Interviewer: An arginine stands out at the end of a helix in this site, beside a short strand and a leucine-bearing tail. The target is a response regulator transcription factor from Bacteroidota, possibly one domain of it, and the binder is a nanobody.

Target: MSPEVLFSNREMEVLSLIAKGYRTYEMAEKLFISGKTIETHRKNLIHKSQVKNTAELIAFAHERGLL

Starting nanobody: EVQLQASGGGLVQAGGSLRLSCAASGSGFIVKAMAWYRQSPGKERELVAKSTKGGTSYADSVKGRFTISNDAAKNTVDLQMNSLKPEDTAVYYCNAYYMPPVGGSYLLREVWGQGTQVTVSS

How do they meet?

Designer: That arginine, target R64, touches binder A33, Y97 and L108. The nanobody's CDR3 loop pairs with the target strand from V5 to F7, while CDR1 and CDR2 meet the tail. Numbering is sequential along each chain, with no antibody scheme. All structures and outcomes here come from computation, and none from experiment.

Interviewer: Each step modifies the template, the best design so far. The first is K32I/K53S/L108A/R109W. What do those residues touch, and what happens?

Designer: K32 and K53 rest on target G65 and L67, and R109 forms a salt bridge with target E4. L108 pairs backbones with target V5 and nestles among F7, F60, R64 and L66. Predicted affinity falls sharply, and no reliable pose emerges. Alanine probably leaves that hydrophobic patch uncovered, though the other replacements may contribute.

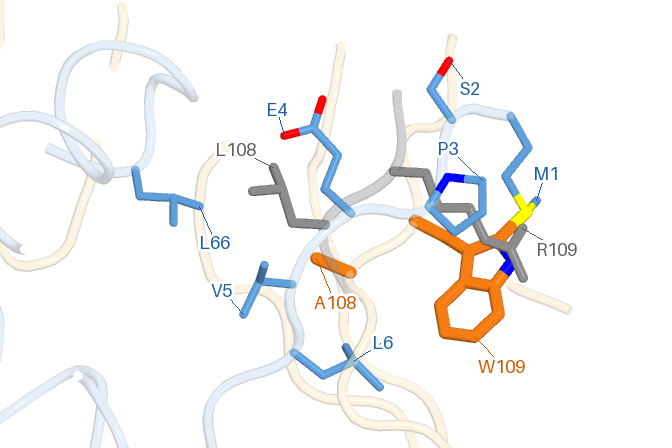
L108A and R109W near target E4, V5 and L66, with old side chains gray, new ones orange and target residues blue. Only one of the repeated predictions is pictured each time, with dashes for its possible hydrogen bonds; the text follows the consensus of the predictions, so the two can differ.

Interviewer: What about Y97R/L108H? Y97 lies against target R64 and hydrogen-bonds to it.

Designer: The pair is predicted to weaken binding greatly, leaving the nanobody's placement uncertain. An arginine may repel target R64, and histidine is probably too polar for the patch leucine covers.

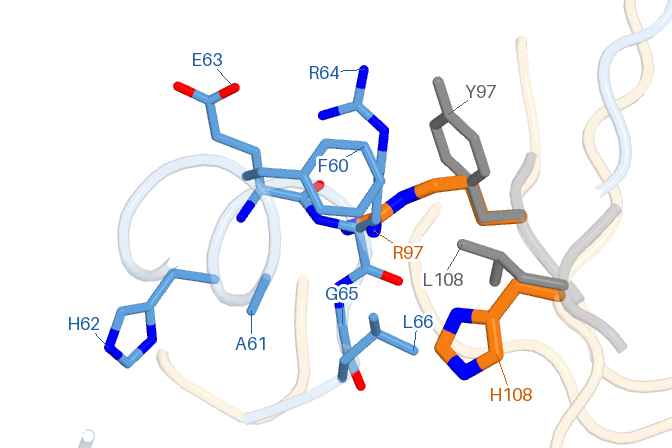
L108H and Y97R laid onto the template's pose, near target F60, R64 and L66.

Interviewer: And K53N/Y97E/L108I, at positions facing target L67, R64 and that patch?

Designer: It comes out far behind in the prediction, without a dependable pose. Glutamate might seem a natural partner for target R64, but it gives up the aromatic ring. Isoleucine also branches differently from leucine, so the cause stays open.

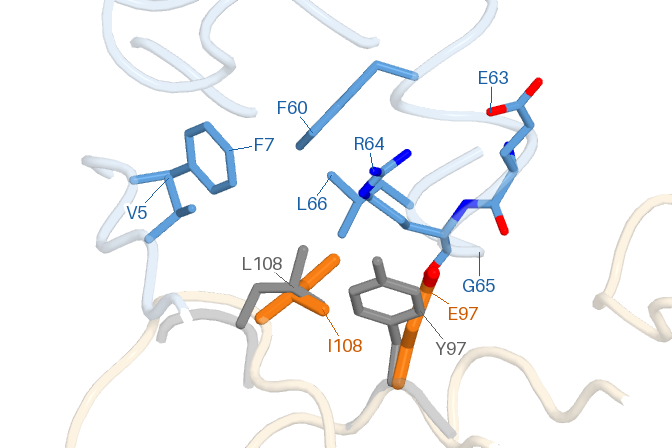
L108I and Y97E overlaid on the template's pose, near target F7, F60 and R64.

Interviewer: Next is K53L/G54I/Y106F. K53 touches target L67, G54 has no steady partner, and Y106 pairs backbones with target F7 while resting on F7, N9 and M12.

Designer: Predicted affinity falls steeply, and the contacts are unresolved. The missing tyrosine hydroxyl could matter beside polar target N9, or CDR2 may resist two new hydrophobic side chains.

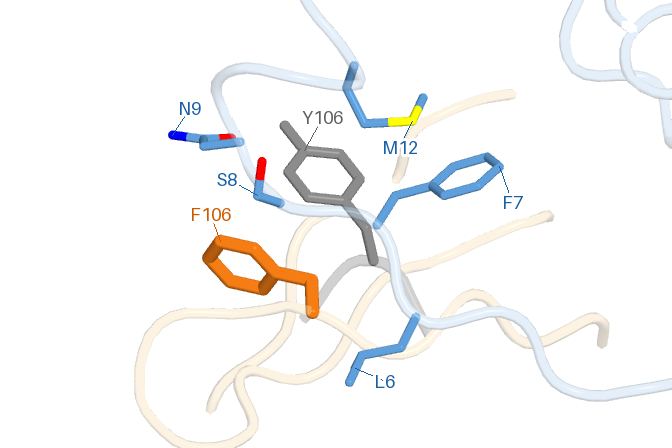
Y106F beside target F7, N9 and M12.

Interviewer: How does T52W/Y106E fare? It changes that same tyrosine and the threonine against target G65.

Designer: It is predicted to weaken binding severely, with no clear docking arrangement. Glutamate probably cannot cover target F7 and M12 as a ring does, and tryptophan may crowd the tail.

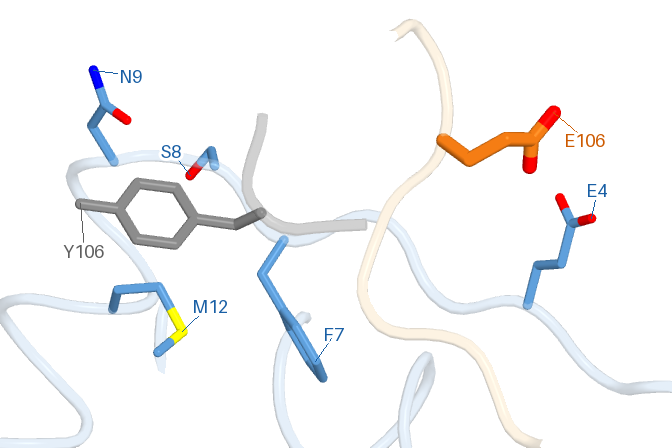
Y106E laid onto the template's pose, near target F7, N9 and M12.

Interviewer: And V102E/Y106W, combining that ring position with a valine that makes no regular contact?

Designer: Predicted affinity rises, and this becomes the template. W106 keeps the tyrosine's contacts and adds a hydrogen bond to target N9, while E102 finds no steady partner. A broad ring carrying a hydrogen-bond donor plausibly suits this partly polar surface, although neither replacement is isolated.

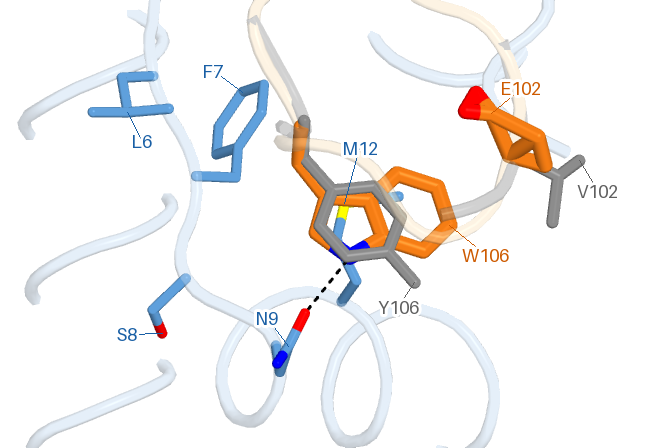
Y106W and V102E with target L6, F7, N9 and M12.

Interviewer: Now M99L/S105N/R109K. M99 lies on target L66, S105 grazes target L6, and R109 pairs with target E4.

Designer: This comes out far behind in the prediction. K109 keeps the salt bridge and N105 settles on target L6, while binder G104 and W106 gain contacts with target N9 and L66, respectively. However, L99 lets go of target L66 and binder L108 loses target F7. The lost packing may outweigh the gains.

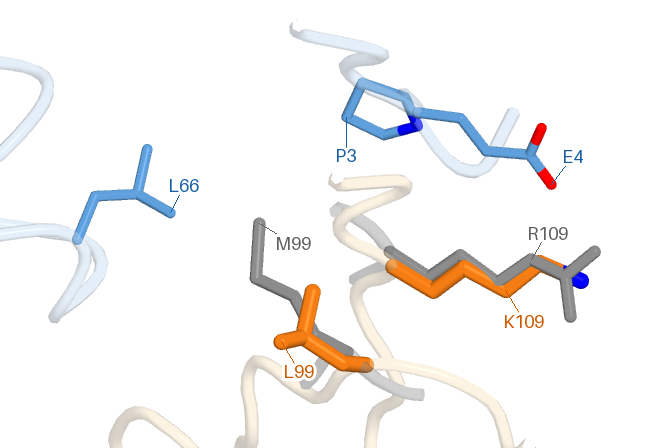
R109K and M99L with target E4 and L66.

Interviewer: Suppose M99 stays, and the step is V31I/S105N/R109K. V31 has no lasting contact.

Designer: Again predicted affinity falls a long way. I31 stays unengaged, and N105 and K109 behave as before. Binder M99 loses target L66 anyway, and L108 again loses target F7, suggesting that the loop shifts.

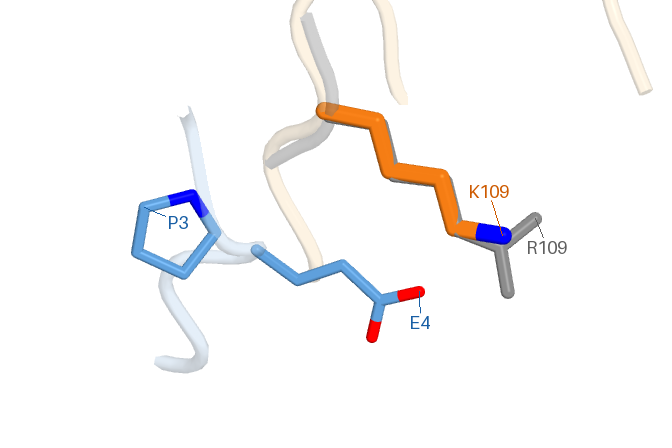
R109K beside target P3 and E4.

Interviewer: What of K50A/S105P/R109M? Besides those positions near target L6 and E4, it changes K50, which touches target E63 and hydrogen-bonds to its backbone.

Designer: It is predicted to weaken binding greatly, and no pose is trustworthy. Alanine cannot supply that hydrogen bond, methionine cannot form a salt bridge, and proline may distort the approach to the strand. Any of these could be responsible.

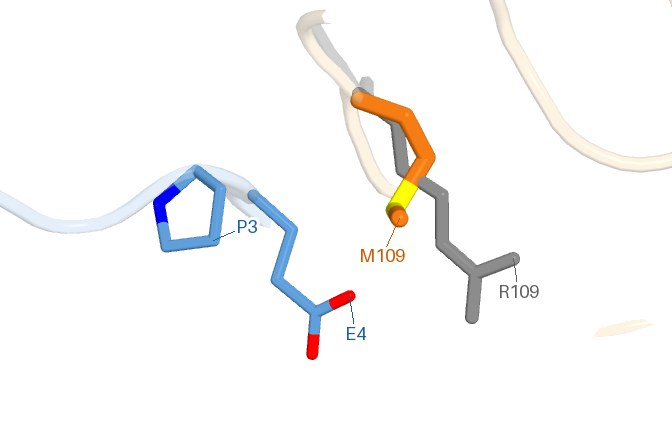
R109M overlaid on the template's pose, near target P3 and E4.

Interviewer: And just M99L/S105N, facing target L66 and L6?

Designer: The pair lands far behind in the prediction, so the loss does not require R109K. N105 rests on target L6, but L99 leaves target L66 and binder L108 leaves target F7. Asparagine is common to all the variants with this pattern and may unsettle the loop in this template.

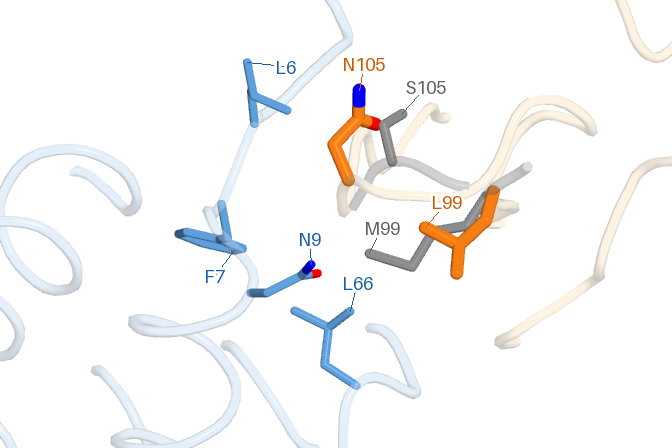
S105N and M99L with target L6, F7 and L66.

Interviewer: Then G28N/G54A/M99L/S105N takes that pair and also replaces two glycines that lack steady contacts.

Designer: It comes out ahead in the prediction, and all four replacements enter the template. N28 has no steady partner, A54 brushes target H62 and L67, L99 grazes target L66, and N105 lies on target L6. Together, the glycine replacements reverse the previous outcome. Such light contacts hardly explain it, though stiffer loops might.

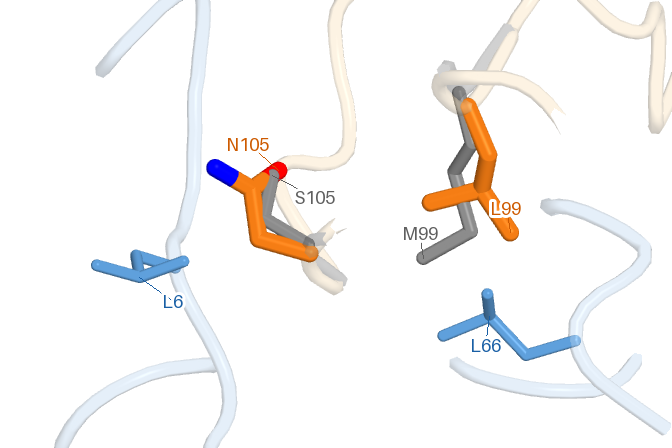
M99L and S105N with target L6 and L66.

Interviewer: Next comes Y97R/L107G/L108Q. Y97 holds target R64, L107 lies across target E4 and L6, and L108 now covers target F60, R64 and L66.

Designer: Predicted affinity falls heavily, with no convincing pose. Glycine removes a side chain and may loosen the paired strand, glutamine brings polarity to an oily patch, and arginine again risks repulsion.

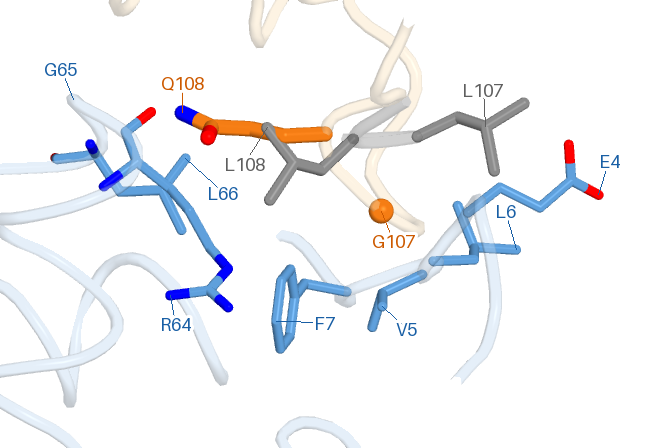
L108Q and L107G laid onto the template's pose, near target E4, L6, R64 and L66.

Interviewer: How about K32L/A33L/L107M/E110T? In order, these touch target G65, R64, the E4 and L6 pair, and P3 through a backbone hydrogen bond.

Designer: The set is predicted to weaken binding markedly, and its geometry is uncertain. Leucine may be too bulky where alanine fits against target R64, but the effects cannot be separated.

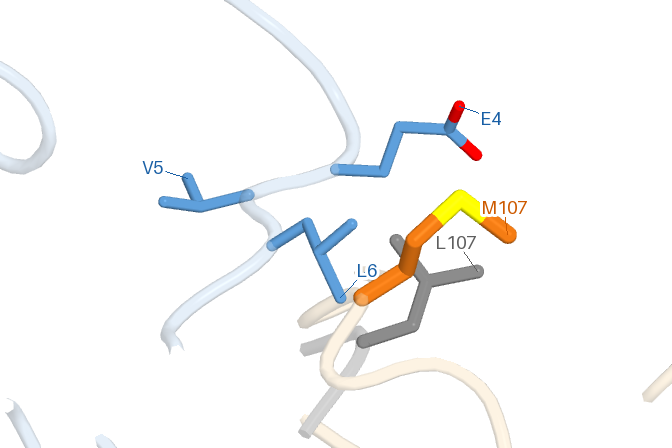
L107M overlaid on the template's pose, near target E4, V5 and L6.

Interviewer: And K32R/L108I/R109K, at the contacts with target G65, the hydrophobic patch and target E4?

Designer: Conservative as it looks, it comes out far behind in the prediction. R32 hydrogen-bonds to the backbone of target G65, K109 keeps the salt bridge, and binder G104 and W106 pick up target N9 and L66. I108 retains its backbone pairing and gains packing against target V5 and F7, but loses F60. Leucine's reach toward F60 may matter more than the added contacts.

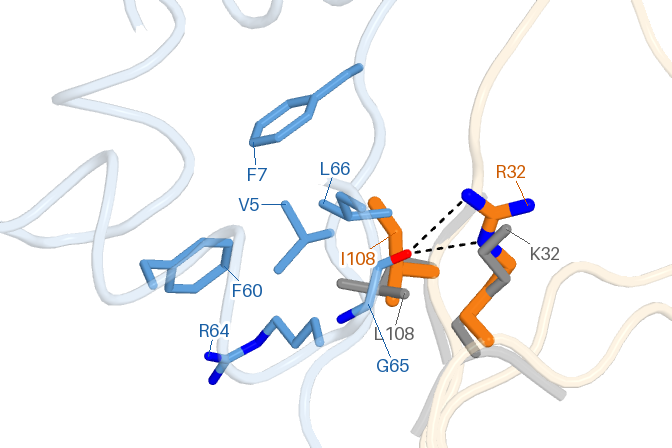
L108I and K32R with target V5, F7, F60 and G65.

Interviewer: What happens with Y97R/W106Y/L107I? Y97 and W106 hydrogen-bond to target R64 and N9, and L107 covers target E4 and L6.

Designer: Predicted affinity falls sharply, and the nanobody finds no definite placement. Tyrosine at 106 supports a pose in the starting design, so suspicion leans toward the other replacements, especially the positive charge facing target R64.

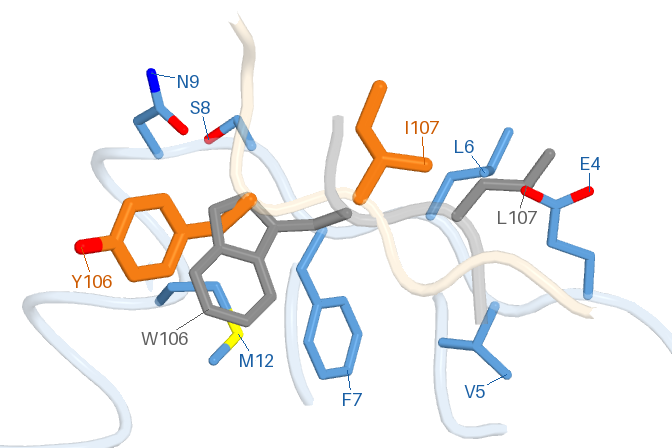
W106Y and L107I with target L6, F7, N9 and M12.

Interviewer: Consider L99E/N105R/L107I/R109E. L99 skims target L66, N105 and L107 share target L6, and L107 and R109 meet target E4.

Designer: This is predicted to weaken binding by a wide margin, with no reliable contacts to read. E109 would face a like charge in target E4, and E99 would put a charge beside hydrophobic target L66. Both are plausible costs.

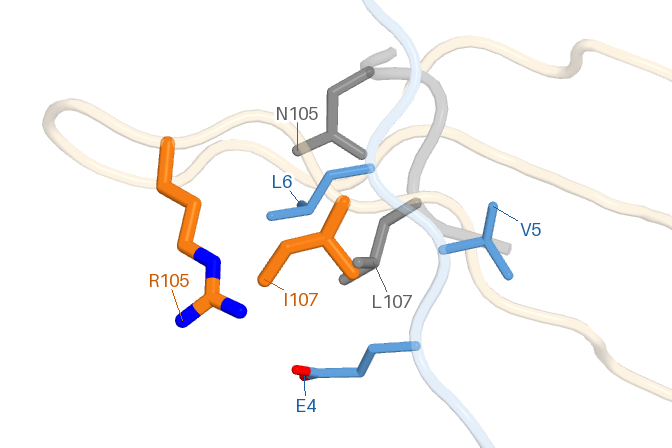
L107I and N105R beside target E4, V5 and L6.

Interviewer: And S57T/P100T/R109K? Neither S57 nor P100 consistently touches the target, while R109 has its salt bridge to target E4.

Designer: Predicted affinity rises, making this the template. Neither threonine engages the target, and K109 lies against target E4 while keeping the bridge. Binder K32 and L99 gain packing on target L66, and K53 on target L67. In exchange, A33 leaves target R64, Y97 loses its hydrogen bond there, and W106 loses packing on target F7. Since R109K also appears in variants that fall behind, context probably matters, and removing the proline may let CDR3 resettle.

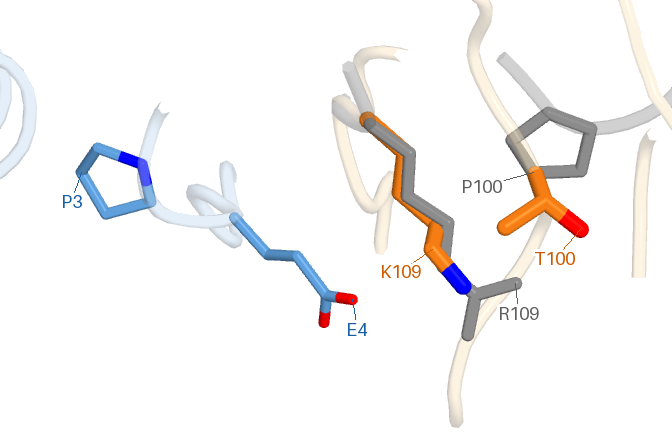
R109K and P100T with target P3 and E4.

Interviewer: What about K32A/K50L/K53I/L108I? K32 touches target G65 and L66, K50 bonds to the backbone of target E63, K53 meets target L67, and L108 covers the hydrophobic patch.

Designer: It comes out far behind in the prediction, with no credible pose. Removing the lysines probably loosens the hold on the helix end and tail, and isoleucine may again fit the patch poorly.

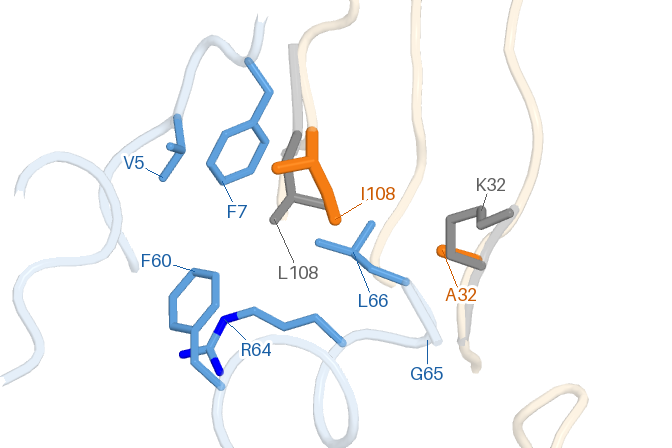
L108I and K32A laid onto the template's pose, near target F60, R64, G65 and L66.

Interviewer: Which design is best overall?

Designer: The one carrying G28N/G54A/S57T/M99L/P100T/V102E/S105N/Y106W/R109K. Its predicted affinity is far above that of the start, and its interface is modelled with confidence.

Final nanobody: EVQLQASGGGLVQAGGSLRLSCAASGSNFIVKAMAWYRQSPGKERELVAKSTKAGTTYADSVKGRFTISNDAAKNTVDLQMNSLKPEDTAVYYCNAYYLTPEGGNWLLKEVWGQGTQVTVSS

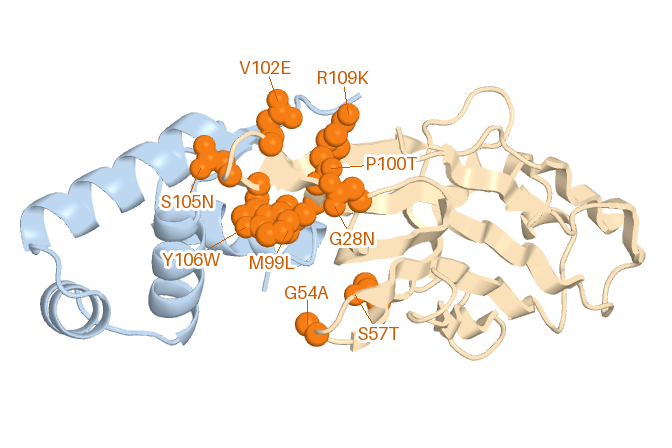
The whole final complex, with the target pale blue, the binder pale orange and side chains that differ from the start as orange spheres.

Interviewer: So what does this target want from a binder?

Designer: The predictions favor a CDR3 that pairs with the target strand, joining the backbones of binder 106 and 108 to target F7 and V5. They favor tryptophan at 106, hydrogen-bonding to target N9, leucine at 107 over target E4 and L6, and leucine at 108 among target F7, F60, R64 and L66. A positive side chain at 109 complements target E4, tyrosine at 97 lies against target R64, and lysines at 32, 50 and 53 hold the helix end and tail. Leucine at 99 and asparagine at 105 are favored only in designs that also carry G28N/G54A.

Because the replacements come in groups, the warnings are inferences. The predictions disfavor a charge at 97, glutamate at 106, losing the positive charge at 109, stripping those lysines, and any smaller, polar or beta-branched substitute for leucine at 108.